# Designing a nanobody against a TNase-like domain-containing protein

The target is a TNase-like domain-containing protein: MQILLALGLALSQPQAIDGDTLRDAEGERYRVENIDAPETGPRSECPEERVLGAAATAYVAAWLQQARSVEAHPVGRRDRYGRVVARIEIDGVDLGERLITRGLAQPWRGRKATFCAGAWLLPAAR

The starting nanobody, numbered sequentially rather than by an antibody scheme: QVQLQESGGGLVQAGGSLRLSCAASGSTIRNSFVGWYRQAPGKQREFVAISLGDLTDYAGSVKGRFTISRDNAKNTVYLQMNSLEPEDTAVYYCNVRIDALQYWGQGTQVTVSA

The two are predicted to dock like this:
């Protein structure tokens, strides 16, 4: 008896394209909902963002390497780049929430986040 | 409590070199983002360098002249500054990020005379 307790779609051999984008073995791309990850490469607005983007991508890639299960829970639309917008779970853990907790992404607030000048992180208590 | 103490600033003639140090206490920096920022009088603080593991990047104005590094055993971040120019005059601040929190040192003055 196979019990499918999750309402998600199992992804086959997912790879991290960047911190908020995965690609499966069939070439389908998934956009992690409700977060904004630092851009990589030429889309980065500053050197800080380039390092953060590379770090976020590497974090997700390493996590996927160890994962037994990766599920997408589509929200029912594609974005303007054709990516399936979805909540992504790796071994039952919300990928987007993990990245925010690790300081590798920001919550989506209706417009693209900035990852420059260090101002996006909470200051530590004195 | 994480604390950062910068040192190594001072007065140097144009073309000279300095090495800044930032000693961290209260937490390891082994897996943390570390960076250097600077602020000249009357200007906003600007990014200089950032590192996480082997990943590094620099502001365009310092690339090729400055090198960020770290010694995890000493829990210390460095900024080697070569070919200094008067425009590099500023207070230099160490920045360490642990998860979603960031910590700043008090700064060390670097003054480059013509």
């Amino acid at each position: 008896m196979q019990i499918l307790l999750a309402l998600g779609l199992a992804l086959s051999q997912p790879q991290a394209i960047d911190g908020d984008t995965l690609r499966d073995a069939e070439g389908e791309r998934y956009r992690v909902e409700n977060i904004d990850a630092p851009e990589t490469g030429p889309r980065s607005e500053c050197p800080e963002e380039r390092v953060l983007g590379a770090a976020a991508t590497a974090y997700v890639a390493a996590w996927l390497q160890q994962a037994r299960s990766v599920e997408a829970h589509p929200v029912g639309r594609r974005d303007r780049y054709g990516r399936v917008v979805a909540r992504i779970e790796i071994d039952g853990v919300d990928l987007g929430e993990r990245l925010i907790t690790r300081g590798l992404a920001q919550p989506w607030r209706g417009r693209k986040a900035t990852f420059c000048a260090g101002a996006w992180l909470l200051p530590a208590a004195r | 409590q994480v604390q950062l103490q910068e040192s190594g600033g001072g007065l140097v003639q144009a073309g000279g070199s300095l090495r800044l140090s930032c000693a961290a206490s209260g937490s390891t920096i082994r897996n943390s983002f570390v960076g250097w920022y600077r602020q000249a009088p009357g200007k906003q603080r600007e990014f200089v360098a950032i590192s996480l593991g082997d990943l590094t990047d620099y502001a365009g104005s310092v690339k090729g002249r400055f090198t960020i590094s770290r010694d995890n055993a000493k829990n210390t971040v460095y900024l080697q500054m070569n070919s200094l120019e008067p425009e590099d005059t500023a207070v230099y601040y160490c920045n360490v990020r642990i998860d979603a929190l960031q910590y700043w040192g008090q700064g060390t003055q670097v003054t480059v005379s013509a």

Every structure and binding outcome here is a computed prediction; none has been measured.

## 1. Tyr58Leu

What is the net effect of Tyr58Leu on binding?

Result: A predicted loss. Tyr58, in the binder's CDR2 loop, only grazes target Pro47, and the leucine variant cannot be placed reliably on the target. So faint a contact does not explain the loss.

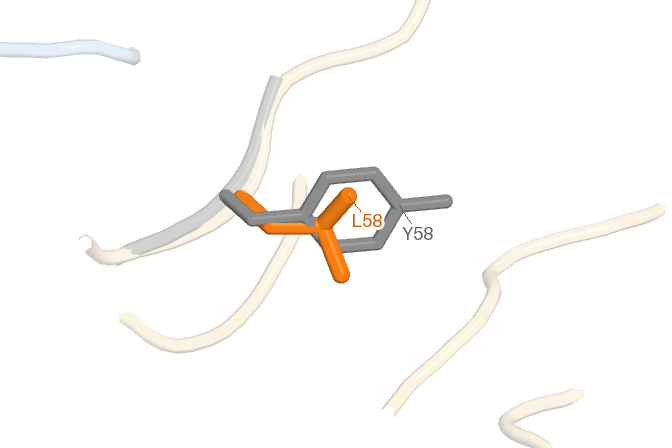
Tyr58Leu on the parent's pose, with the old side chain gray, the new one orange, and no target residue (blue elsewhere) close enough to draw. The close-ups each come from a single predicted structure, whose polar contacts are dashed; some don't hold up in repeat predictions, and the text doesn't count them.

## 2. Ile50Leu, Asp57Val and Asp99Tyr

How do these three substitutions affect complex formation?

Result: It is predicted to be disfavoured. In the parent, Ile50 rests against target Glu48 and Val51, Asp57 forms a salt bridge with target Arg50, and Asp99 skims target residues 101–103. The variant's placement is uncertain, and no single substitution can be blamed.

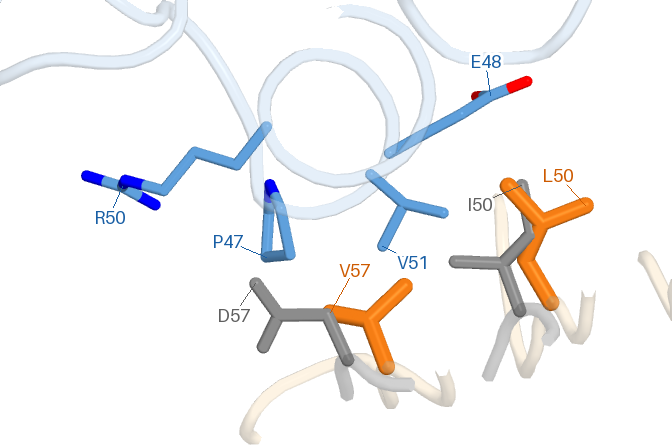
Asp57Val and Ile50Leu with target Pro47, Glu48, Arg50 and Val51.

## 3. Asp57Ala and Leu101Tyr

Which way does affinity move with this pair?

Result: Upward, by prediction, and the variant becomes the parent. Ala57 keeps the contact with target Pro47 but gives up the salt bridge, while Tyr101 in CDR3 meets target Leu122 as leucine did. The bridge seems dispensable here, though the contacts do not show which substitution helps.

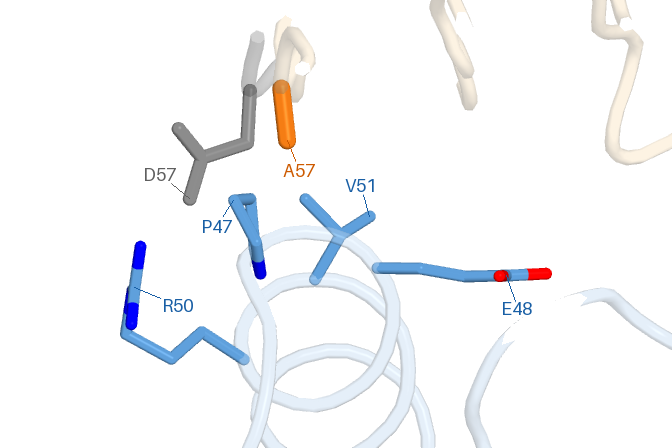
Asp57Ala with target Pro47, Glu48, Arg50 and Val51.

## 4. Phe33Trp and Tyr101Arg

Is this pair positive, negative or null for affinity?

Result: Predicted to be strongly negative. Phe33 in CDR1 covers a hydrophobic patch of target Val51, Leu52, Ala55 and Leu104, and Tyr101 touches target Leu122. The variant finds no convincing fit. Tryptophan may be too bulky, or arginine's charge may suit its nonpolar neighbour poorly.

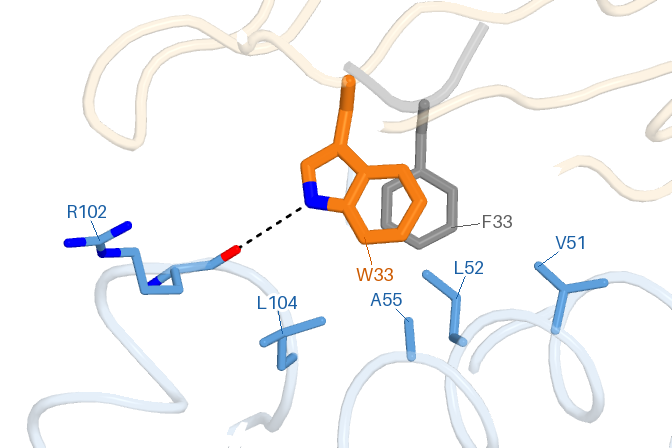
Phe33Trp with target Val51, Leu52, Ala55, Arg102 and Leu104.

## 5. Leu52Gln

What does Leu52Gln in the binder do to binding overall?

Result: A predicted gain, which is carried forward. The binder's leucine sits against target Ala55, whereas glutamine only brushes target Val51 and Ala55. Lighter contact does not explain the gain, though a polar side chain may be more comfortable at the interface's edge.

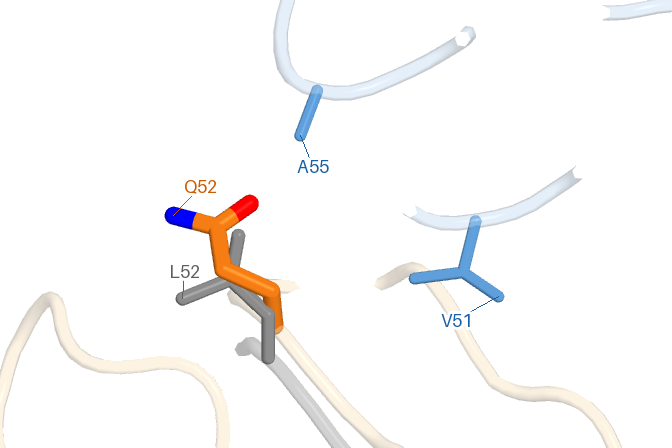
Binder Leu52Gln with target Val51 and Ala55.

## 6. Tyr101Ile and Gln102Leu

What happens to complex formation with these CDR3 substitutions?

Result: It is predicted to be strongly disfavoured. Leucine cannot make Gln102's side-chain hydrogen bond to the backbone of target Gly118. Backbone bonds from binder position 102 to target Leu122 and from binder Ala100 to target Thr101 also disappear. Ile101 touches target Ala124 instead of Leu122 and Ala125. Together, the substitutions appear to loosen CDR3's pairing with the target loop.

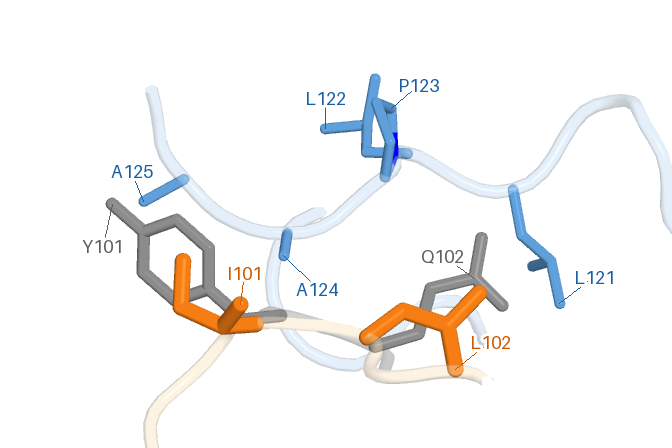
Gln102Leu and Tyr101Ile with target residues 121–125, the parent laid onto the new pose.

## 7. Ala100Val and Tyr101Leu

In which direction does this pair shift affinity?

Result: Predicted affinity stays about level, and the parent is retained. Val100 keeps the backbone hydrogen bond with target Leu122 and adds packing there, but loses the bond with target Thr101. Leu101 reaches target Leu122 but no longer Ala125. The gains and losses may cancel.

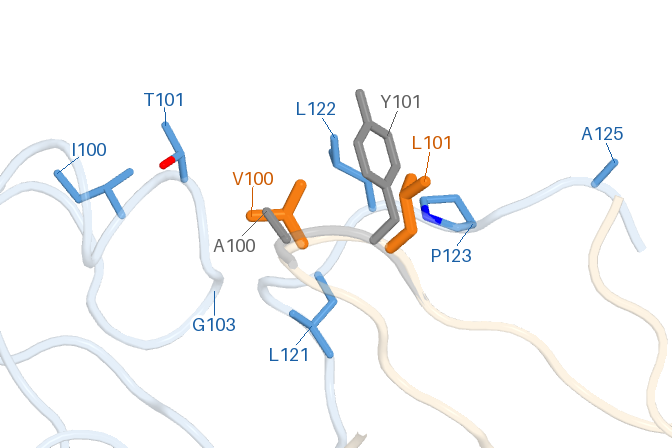
Ala100Val and Tyr101Leu with target residues including Thr101, Leu122 and Ala125.

## 8. Leu55Phe

Does Leu55Phe rate as positive, negative or null for affinity?

Result: Negative, as modelled. Phenylalanine keeps leucine's contacts with Val51, Ala54 and Ala55 on the target helix and extends to Ala58. Wider contact is no guarantee of improvement, and it leaves this loss unexplained.

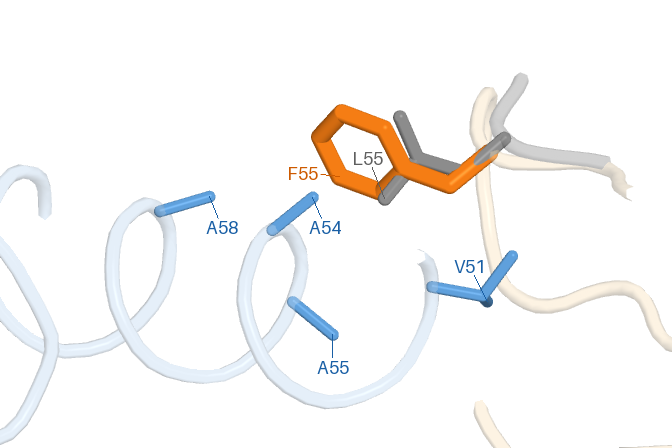
Leu55Phe with target Val51, Ala54, Ala55 and Ala58.

## 9. Ile50Tyr and Asp99Asn

What is the net effect of these two substitutions?

Result: A large predicted loss in binding. The parent's Ile50 lies against target Glu48 and Val51, and its Asp99 against target Arg102. No dependable pose emerges for the variant. Tyrosine may crowd the helix, or asparagine may forfeit a charge attraction to the arginine.

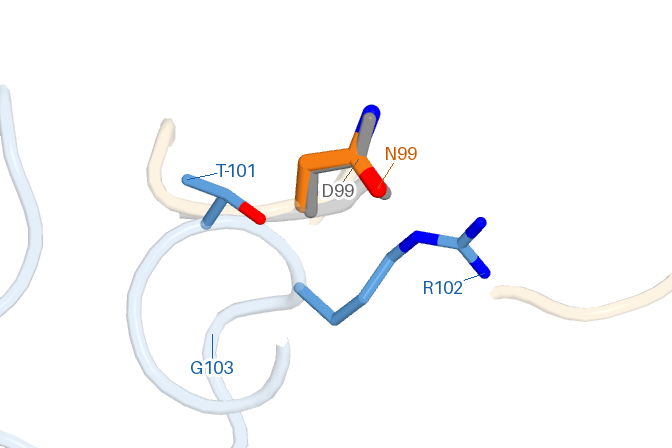
Asp99Asn with target Thr101, Arg102 and Gly103.

## 10. Tyr101Asp

How does complex formation respond to Tyr101Asp?

Result: It is predicted to be disfavoured. Tyrosine leans on target Leu122 and Ala125, while aspartate makes no lasting contact. Binder Ala100 and Gln102 lose their backbone bonds with target Leu122, and Gln102 its bond to target Gly118, although binder Trp104 gains contact with target Pro123. A short, charged side chain probably cannot hold CDR3 against this nonpolar stretch.

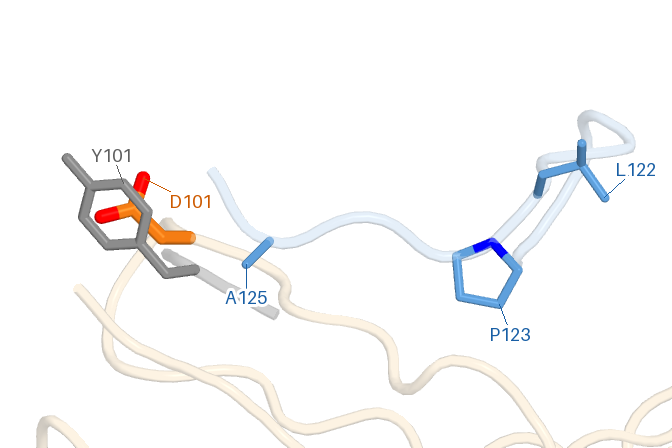
Tyr101Asp with target Leu122, Pro123 and Ala125.

## 11. Phe33Met

Which way does Phe33Met move affinity?

Result: Downward, by prediction. Methionine still meets target Val51 and Leu52 but misses Ala55 and Leu104, and binder Leu55 also loses touch with target Ala55. A flexible chain seems to fill this patch less well than the phenyl ring.

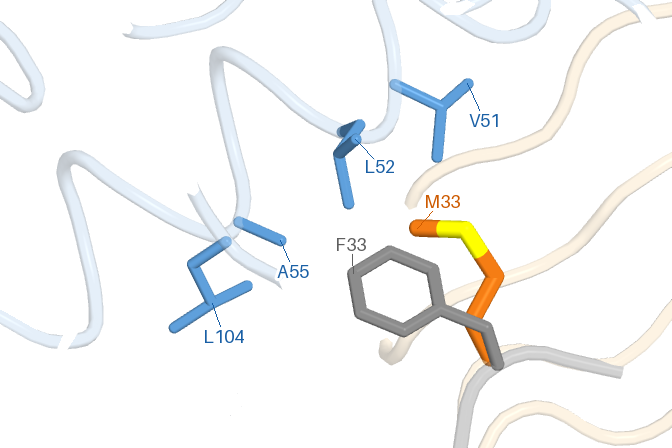
Phe33Met with target Val51, Leu52, Ala55 and Leu104.

## 12. Asp99Ser, Ala100Tyr and Tyr103Glu

Is this trio positive, negative or null for affinity?

Result: Strongly negative, as computed. In the parent, Asp99 meets target Arg102, Ala100 makes backbone bonds with target Thr101 and Leu122, and Tyr103 covers target Ala124. The variant has no trustworthy pose. Added bulk or altered charge could disturb CDR3, but their effects cannot be separated.

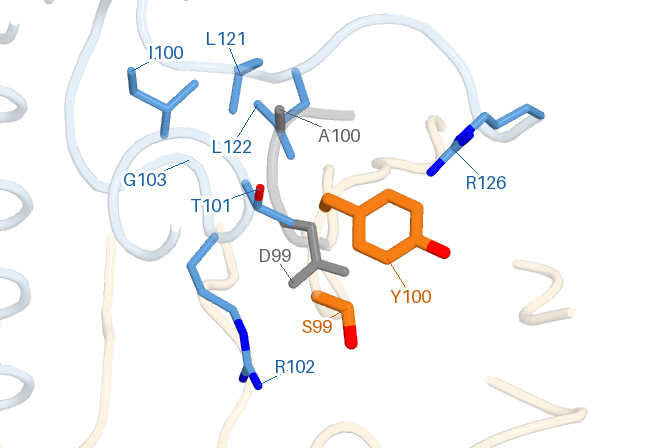
Ala100Tyr and Asp99Ser with target residues including Thr101, Arg102 and Leu122.

## 13. Phe33Leu, Arg97Ser and Tyr101His

What do these substitutions do to binding on balance?

Result: A large predicted loss. The binder adopts a different pose. Leu33 keeps only target Leu104 from the old patch and meets target Tyr59 and Arg102. Ser97 bonds to the backbone of target Arg102, whereas arginine lay along target Leu121, and His101 has no consistent partner. Shrinking several contact residues together may undermine the original fit.

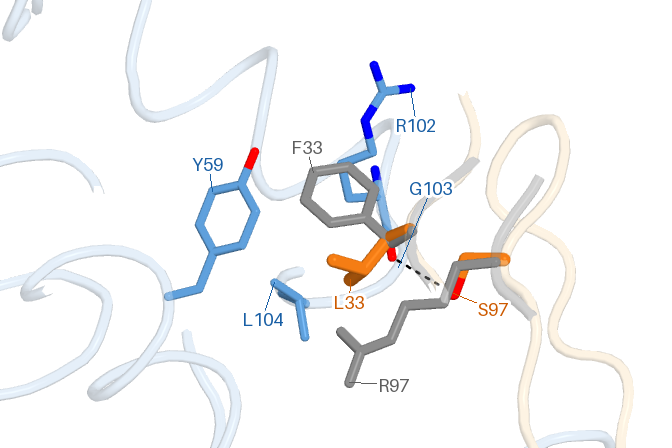
Phe33Leu and Arg97Ser with target Tyr59, Arg102, Gly103 and Leu104, the parent laid onto the new pose.

## 14. Arg30Ser

How does Arg30Ser affect complex formation?

Result: It is predicted to be essentially unaffected, so the parent stays. Neither side chain at this CDR1 position keeps contact with the target, which probably explains the tolerance.

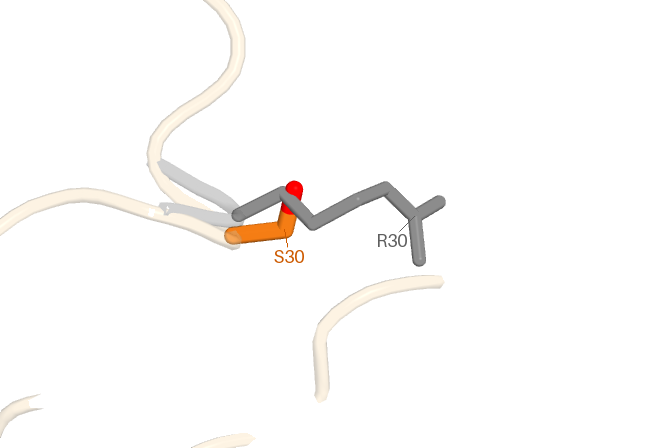
Arg30Ser, with no target residue near enough to draw.

## 15. Leu55Ile, Thr56Asp and Tyr101Pro

Where does affinity go with these three substitutions?

Result: Sharply downward, by prediction. The parent's Leu55 lies on the target helix, its Thr56 brushes target Val51, and its Tyr101 meets target Leu122 and Ala125. The variant cannot be positioned with confidence. Proline may distort CDR3's backbone pairing, though the new branching and charge in CDR2 could also matter.

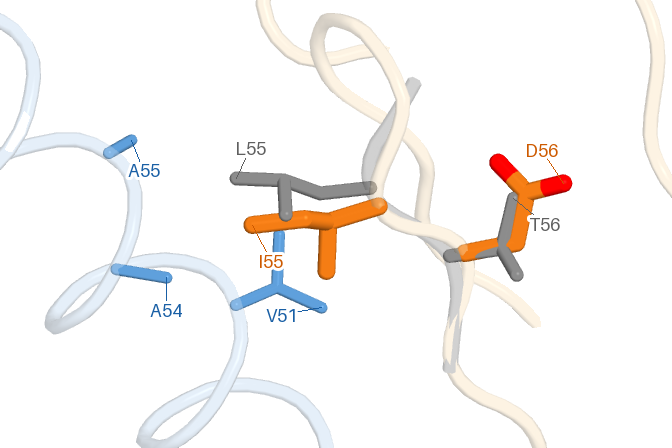
Leu55Ile and Thr56Asp on the parent's pose, with target Val51, Ala54 and Ala55.

## 16. Leu55Arg and Tyr58Leu

Does this pair count as positive, negative or null for affinity?

Result: Predicted to be roughly null, and it is not kept. Arg55 loses target Val51 but still touches Ala54 and Ala55, perhaps through its hydrocarbon stem. Leu58 grazes target Pro47 as tyrosine does. Tyr58Leu alone hurts the starting design, so its effect appears to depend on context.

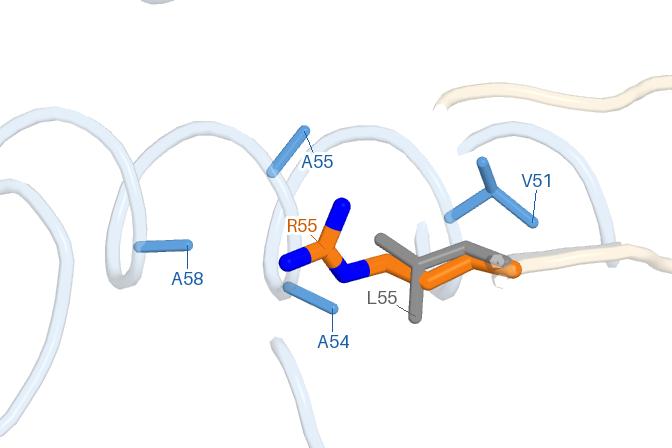
Leu55Arg with target Val51, Ala54, Ala55 and Ala58.

## 17. Arg30Ser, Leu55Phe and Ala57Asp

What is the net effect of this combination?

Result: A predicted gain in binding, making this variant the parent. Asp57 restores the salt bridge with target Arg50 while still touching Pro47. Phe55 trades target Val51 for Ala58, and Ser30 stays out of contact. Since Arg30Ser alone is neutral and Leu55Phe alone is unfavourable, the bridge plausibly contributes, but Ala57Asp is not tested alone.

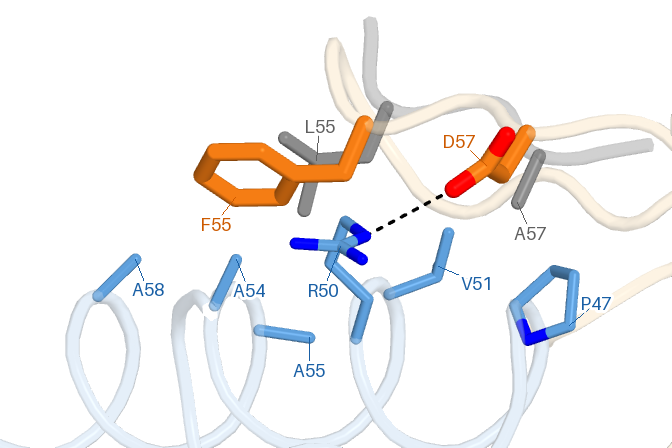
Leu55Phe and Ala57Asp with target Pro47, Arg50, Val51, Ala54, Ala55 and Ala58.

## 18. Arg97Trp

What does Arg97Trp mean for complex formation?

Result: It is predicted to be strongly disfavoured. Arg97 lies along target Leu121, and with tryptophan the binder has no well-defined placement. The site may accommodate a long, flexible side chain but not a broad, rigid ring.

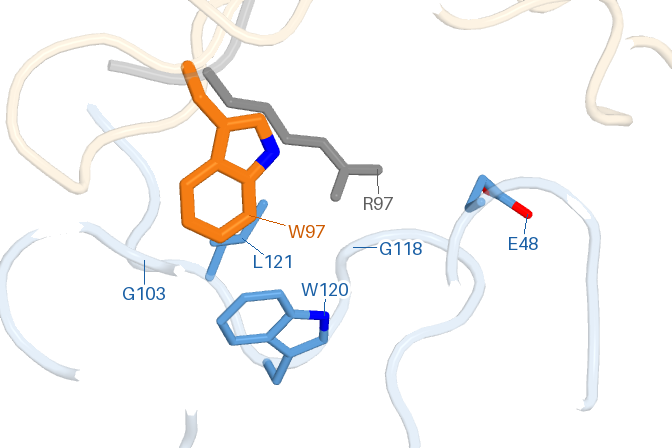
Arg97Trp on the parent's pose, with target Glu48, Gly103, Gly118, Trp120 and Leu121.

## 19. Ala100Gly

In which direction does Ala100Gly move affinity?

Result: Steeply downward, as modelled. Gly100 loses the backbone bond with target Leu122. Binder Phe33 loses target Val51 and Ala55, and binder Asp99 loses target Arg102. New contacts from binder Arg97 to target Trp120 and binder Tyr103 to target Ala125 do not compensate. Glycine's flexibility may unsettle CDR3, with effects across the interface.

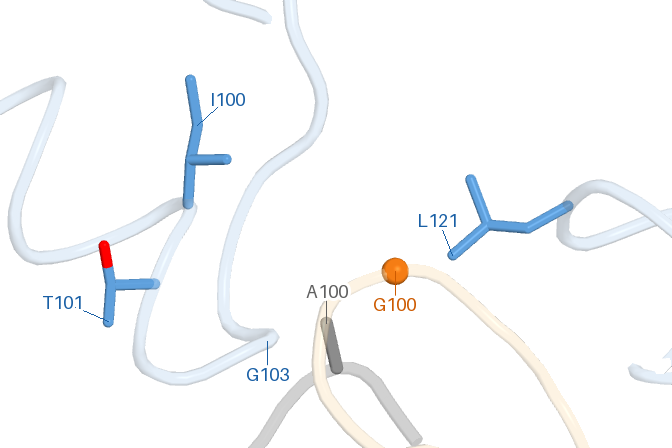
Ala100Gly with target Ile100, Thr101, Gly103 and Leu121.

## What this target wants from a binder

The best design is variant 17, which differs from the start by Arg30Ser, Leu52Gln, Leu55Phe and Leu101Tyr. It is predicted to bind far better than the starting nanobody, with a confidently modelled interface.

Its sequence: QVQLQESGGGLVQAGGSLRLSCAASGSTISNSFVGWYRQAPGKQREFVAISQGDFTDYAGSVKGRFTISRDNAKNTVYLQMNSLEPEDTAVYYCNVRIDAYQYWGQGTQVTVSA

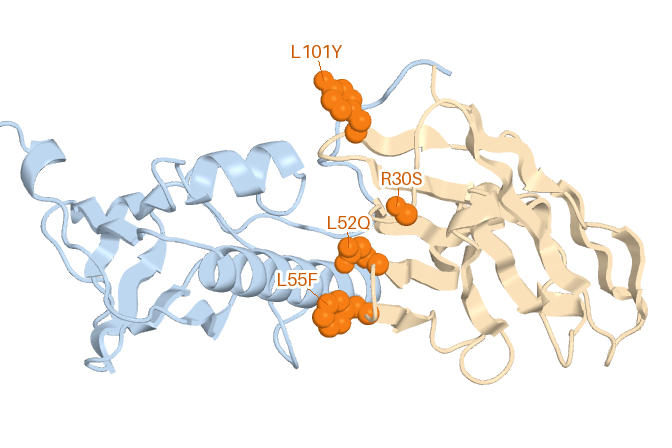
The final complex, with the target pale blue, the binder pale orange and side chains that differ from the start as orange spheres.

Along the target helix from Pro47 to Ala58, the predictions favour hydrophobic cover from binder Phe33, Phe47, Ile50 and Phe55, although Phe55 improves the design only as part of a combination. Polar contacts complete this side: binder Tyr37 hydrogen-bonds to target Glu48, and binder Asp57 pairs with target Arg50. At binder position 52, glutamine is preferred to leucine.

Along the target loop from Gly118 to Ala124, they favour a CDR3 that pairs backbone to backbone with target Leu122 through Ala100 and Gln102, with the glutamine's amide also reaching target Gly118. The binder's long Arg97 and aromatic Tyr101 and Tyr103 cover target Leu121, Leu122 and Ala124, while its Asp99 sits against target Arg102.

The predictions argue against methionine at binder position 33, tryptophan at 97, glycine at 100 and aspartate at 101, and against combinations that break CDR3's backbone pairing with target Leu122.